Mutating a nanobody against an SCP2 domain-containing protein

The target is an SCP2 domain-containing protein from the TACK group: MSSFEALDGIVKKVQSNPGLLQEFRKFSGKIFQFSLKEGDAFHLSIGPDGTPMLERGNHQSPSATITASDSALVDILTGKADAVQSFFMGKVKVSGDLMSVQGLVNLLKKIR

The starting nanobody, numbered sequentially along its chain: QVKLQQSGGGLVQPGGSLRLSCAASESISGLYAVGWYRQAPGNQRELVATIFDDGGTHYADSVKGRFTISRDNAKNTVYLQMNNLEPGDTAVYYCNLKALDPSGTYKIYWGQGTQVTVSS

Predicted structure:
Amino acid sequence: MSSFEALDGIVKKVQSNPGLLQEFRKFSGKIFQFSLKEGDAFHLSIGPDGTPMLERGNHQSPSATITASDSALVDILTGKADAVQSFFMGKVKVSGDLMSVQGLVNLLKKIR
Amino acid sequence: QVKLQQSGGGLVQPGGSLRLSCAASESISGLYAVGWYRQAPGNQRELVATIFDDGGTHYADSVKGRFTISRDNAKNTVYLQMNNLEPGDTAVYYCNLKALDPSGTYKIYWGQGTQVTVSS
């Protein structure tokens, strides 16, 4: 299972759950770029109503860029590894809006 | 602004022990990690051990079972106990604080380094 597939599963859960959509509205307009050391890049865009959209490729102007190996992201998204500890250890690098990335991580932990 | 005061280090024979200390000038609120890095001449700086705000620890494979990282919260001090030292442990050791406060402000602080020499 790739990190894209893991995140896509979470995105679909959010799209089908009105309560989770409302939680995502705090990220309205944010774009989270994922830059993988191996594998294709992808980005998560949050619409005006909180709807998350996952697309392959690079966005021209992301709010934040998350750089990691595919396996490090899978471990975080599946709960095998802690995102903040992975960040402190350098397994995940973040540029741009770190506050929004922290908020996203906290919300994803609730969803699992 | 946080300052990191390092102490300990020195010269020791193979098989010996040393304890390094890293004292922060103030307590750290929020999420943080304190790590020990080392750098031998001609090598890149490498992470040796980390202790997180929740007490979790991580060690490089090369030091597992020999080094122990610990924290004294009352003194805002982190220790690295180094046992069974080998010549390959010879390096300058740096403590490092990575702190992420609740407002999302992220800061990195480095100690000045201390030499550890294990004579063969």

All structures here are models, and the effects on binding are estimates that have not been tested by experiment.

What does L100Q+G104S do in the nanobody's CDR3? Prediction: the candidate comes out far behind the starting design, our first reference. L100 lies against target F88 and Q102, while G104 grazes target L98, M99 and Q102. The mutant cannot be placed reliably. Losing a hydrophobic side chain or crowding the glycine site could each be responsible.

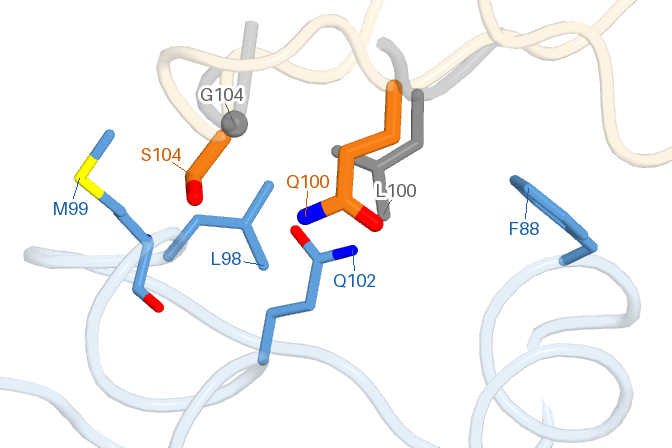
L100Q+G104S overlaid on the reference pose near target F88, L98, M99 and Q102, with old side chains gray, new ones orange and target residues blue. Dashes in these pictures mark polar contacts in a single prediction; the text counts only contacts that most of the models share.

How does Y106R, also in CDR3, fare? Prediction: it greatly impairs binding. The tyrosine rests against target F87, F88 and L98, whereas the arginine version finds no dependable pose. A flexible, charged side chain probably suits this oily patch poorly.

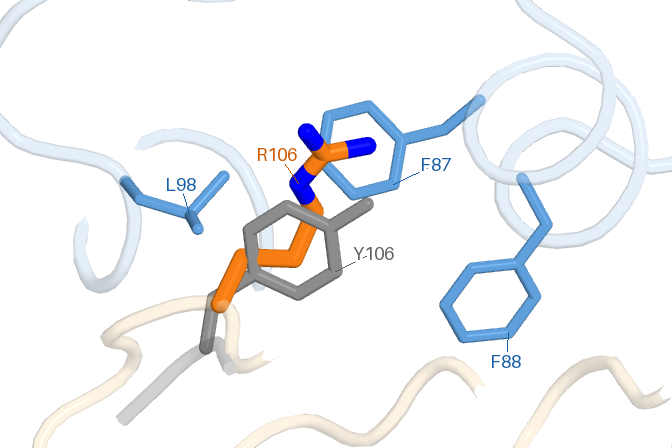
Y106R overlaid on the reference pose, with target F87, F88 and L98.

What about F52W+H58P in CDR2? Prediction: the pair is far inferior by the score. F52 nestles against target Q85, F88 and M89, and H58 also meets M89. The mutant's placement is uncertain. Tryptophan adds bulk and proline restricts the backbone, but their effects cannot be separated here.

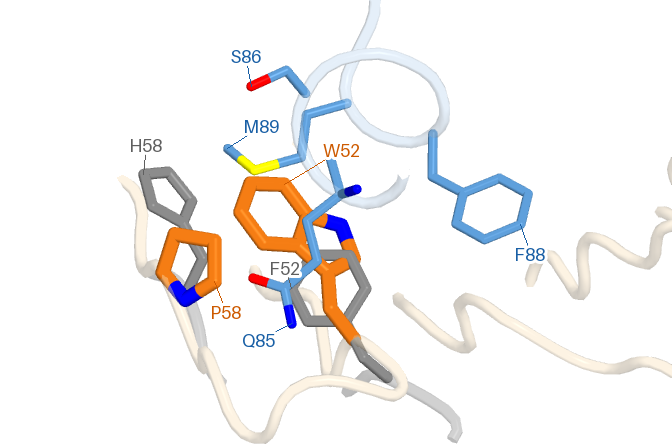
F52W+H58P overlaid on the reference pose, with target Q85, F88 and M89.

How does P102G in CDR3 compare? Prediction: it comes out behind. The nanobody's P102 has no consistent contact with the target, so lost contacts do not explain the mutant's uncertain pose. Glycine may loosen this version of the loop.

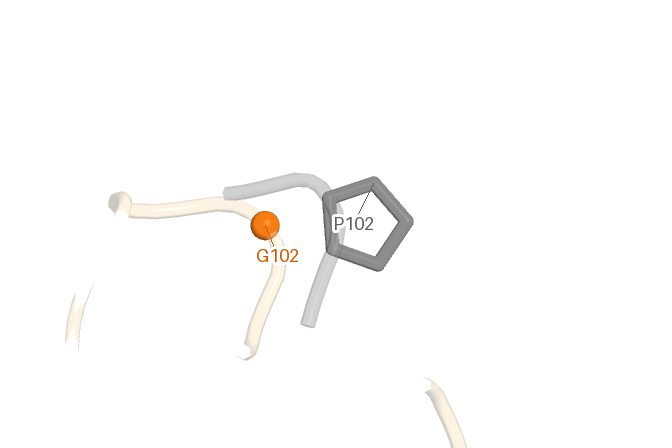
P102G overlaid on the reference pose, with no target residue close enough to draw.

What happens with F52M? Prediction: binding is much weaker. Methionine is still hydrophobic, but no trustworthy pose emerges to replace phenylalanine's fit against target Q85, F88 and M89. The flat, rigid ring may matter.

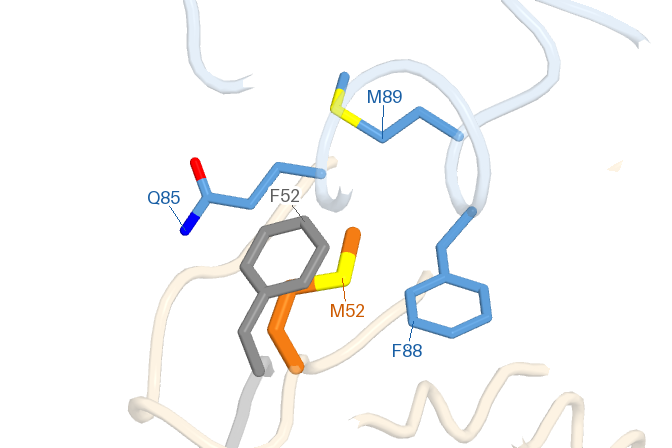
F52M beside target Q85, F88 and M89.

And L31V+F52A, spanning CDR1 and CDR2? Prediction: this candidate falls far behind. Both mutations shrink side chains that meet target F88, with L31 also reaching V84 and F52 reaching Q85 and M89. The model no longer settles on a pose, plausibly because too much hydrophobic surface is gone, though neither mutation is isolated.

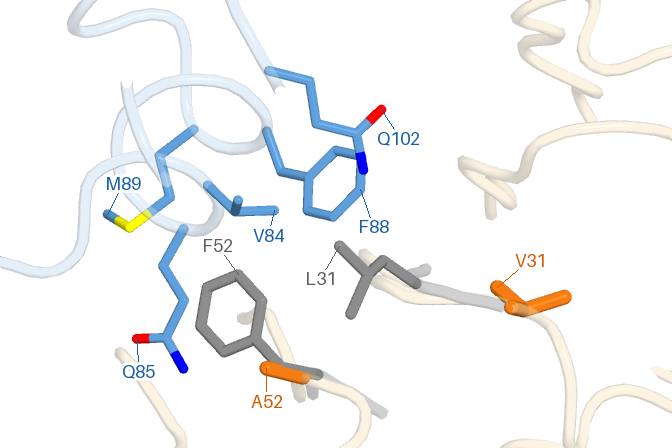
L31V+F52A overlaid on the reference pose, with target V84, Q85, F88 and M89.

What does L31P do in CDR1? Prediction: it improves binding and becomes the reference. Leucine touches target V84 and F88, while proline keeps only F88. Added contact therefore cannot explain the gain. Proline's ring may instead hold the loop in a useful shape.

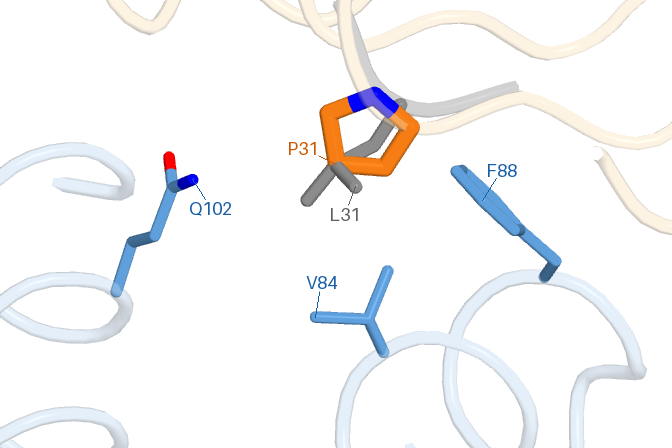
L31P beside target V84, F88 and Q102.

Where does S103N in CDR3 land? Prediction: it comes out ahead and joins L31P in the reference. Serine and asparagine are both polar and both only brush target M99, so the contacts leave the gain unexplained.

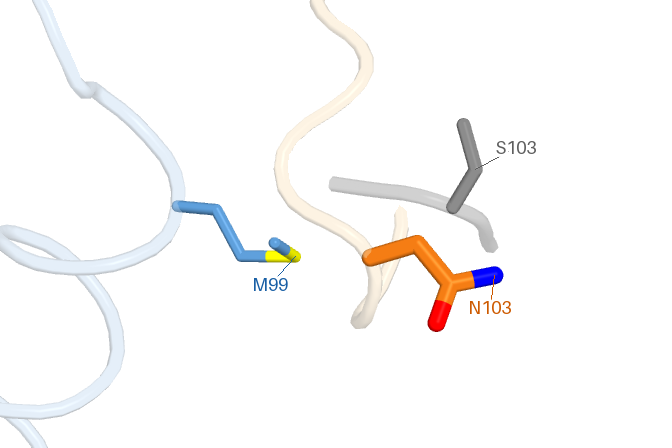
S103N beside target M99.

How does A99I+P102G in CDR3 perform? Prediction: the pair is superior by the score, and both mutations carry forward. Nanobody residue 99 skims target F88 before and after, and residue 102 still makes no lasting contact, so an effect on loop shape is one possibility. P102G alone was unfavorable earlier, but the reference has since changed, so we cannot simply credit A99I.

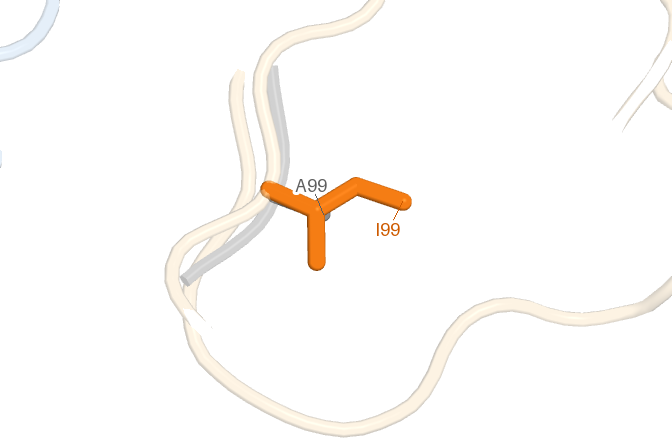
A99I, with no target residue close enough to draw.

What is the effect of L100Y? Prediction: it severely impairs binding. In the current reference, the nanobody's L100 fits among target V84, F88, L98 and Q102. With tyrosine, the pose becomes unreliable. A larger, hydroxyl-tipped ring probably fits this enclosed site less well than a branched aliphatic chain.

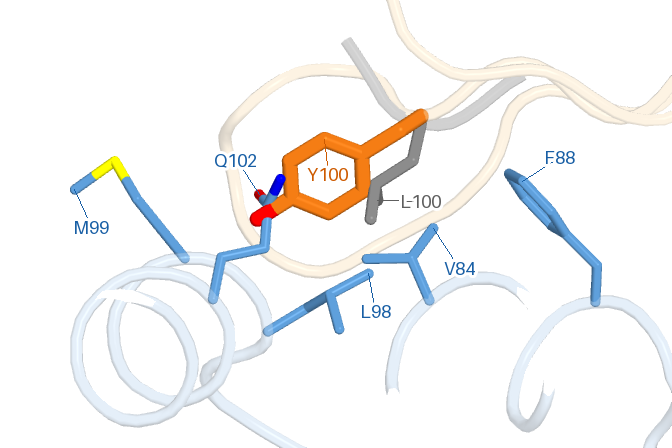
L100Y overlaid on the reference pose, with target V84, F88, L98 and Q102.

What about Y32F in CDR1? Prediction: it comes out about level, and the reference keeps tyrosine. Either ring makes only glancing contact with target F88, suggesting that the hydroxyl contributes little here.

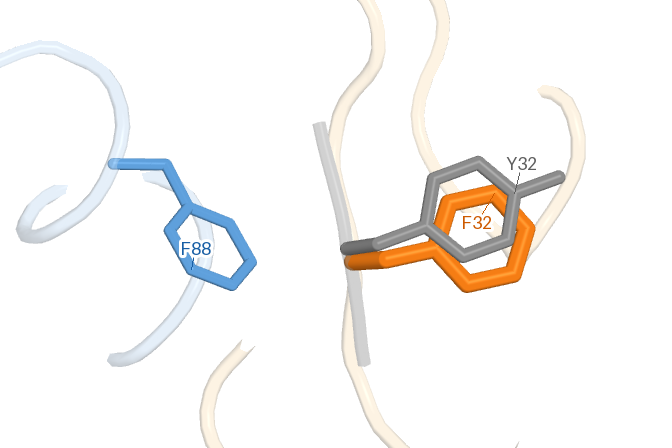
Y32F beside target F88.

How does the same substitution fare in CDR3, as Y106F? Prediction: it is far inferior by the score. Y106 now leans on target F87 and F88, and phenylalanine gives no convincing pose despite keeping the ring. Together with Y106R, this suggests a need for both ring and hydroxyl, although no hydrogen bond from Y106 to the target appears to explain it.

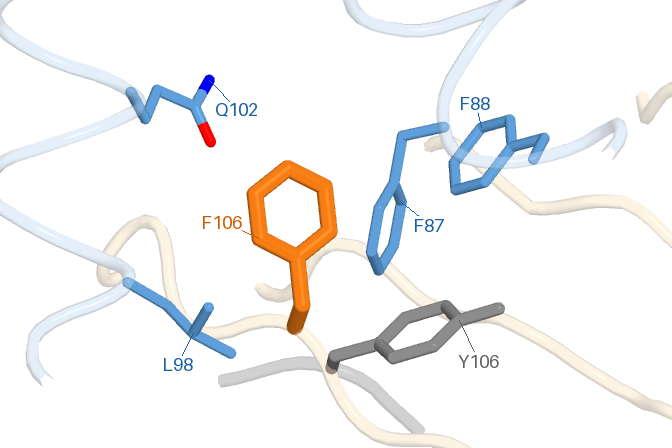
Y106F beside target F87, F88, L98 and Q102.

What does G104L do? Prediction: binding is greatly impaired. In this reference, the backbone of nanobody G104 hydrogen-bonds to target Q102, and with leucine the complex cannot be modeled with confidence. Having no side chain likely lets glycine approach closely or bend the loop as needed, which would also fit the L100Q+G104S result.

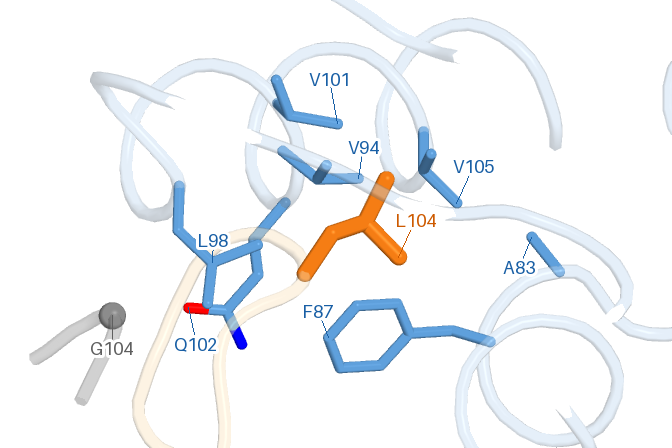
G104L overlaid on the reference pose, with target F87, L98, V101 and Q102.

Back in CDR2, how does F52T compare? Prediction: it lands far behind, with no clear placement on the target. Small, polar threonine probably cannot cover the surface that phenylalanine spans across target Q85, F88 and M89.

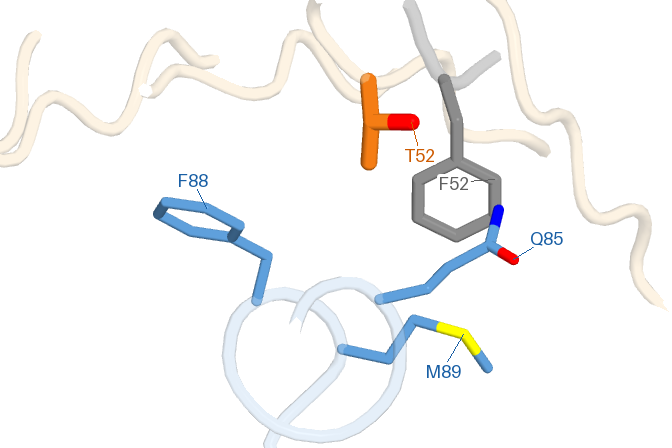
F52T beside target Q85, F88 and M89.

And F52L? Prediction: it is far inferior by the score. Leucine is hydrophobic, yet phenylalanine's contacts with target Q85, F88 and M89 again give way to an uncertain pose. As with methionine, an oily side chain does not seem to be enough without the ring's shape.

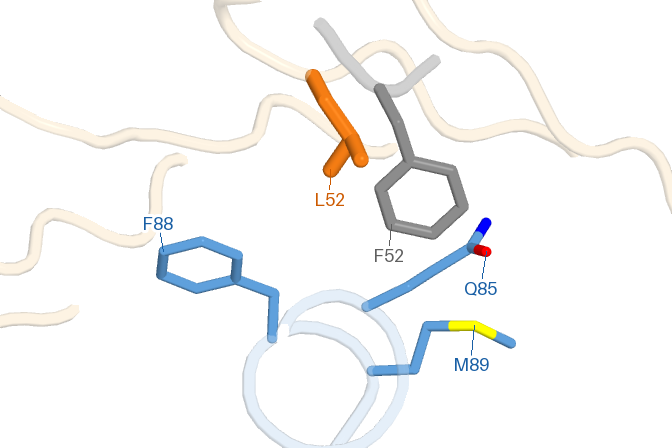
F52L beside target Q85, F88 and M89.

What comes of F52W+L100V? Prediction: the candidate comes out far behind and lacks a reliable pose. It enlarges the ring facing target Q85, F88 and M89 while shortening the side chain among target V84, F88, L98 and Q102. Either could spoil the fit, and tryptophan is never tested alone.

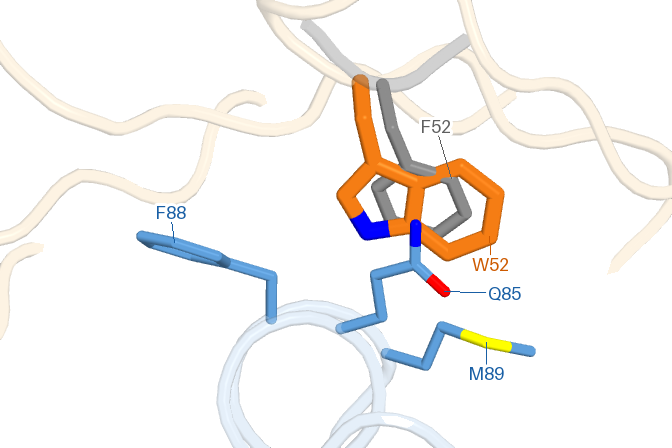
F52W beside target Q85, F88 and M89.

The best design is L31P+A99I+P102G+S103N. It comes out far ahead of the start in the prediction, with moderate confidence in its modeled interface.

Its sequence is: QVKLQQSGGGLVQPGGSLRLSCAASESISGPYAVGWYRQAPGNQRELVATIFDDGGTHYADSVKGRFTISRDNAKNTVYLQMNNLEPGDTAVYYCNLKILDGNGTYKIYWGQGTQVTVSS

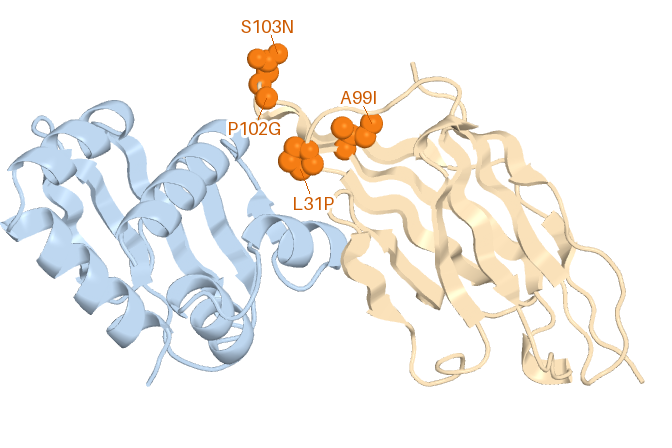
The final complex, with the target pale blue, the nanobody pale orange and side chains that differ from the start as orange spheres.

The predictions favor a binder that surrounds F88 on the target's helical, largely hydrophobic patch. Nanobody P31, A33, F52, K98, L100 and Y106 all meet that ring. Target M89 is covered by nanobody L47, T50, F52 and H58. Hydrogen bonds complete the interface, from nanobody D54 to target Q85 and from the backbones of nanobody D101 and G104 to target Q102.

On the nanobody, the models prefer phenylalanine's flat ring at 52, leucine's moderate hydrophobic bulk at 100, side-chain-free glycine at 104 and tyrosine, hydroxyl included, at 106. Every candidate that alters one of these falls far behind, so the predictions argue against nonaromatic replacements at 52, a bulky ring at 100, a large side chain at 104, and adding charge or dropping the hydroxyl at 106. They favor keeping that core and adjusting the loops around it, with proline at 31, asparagine at 103, and isoleucine at 99 together with glycine at 102.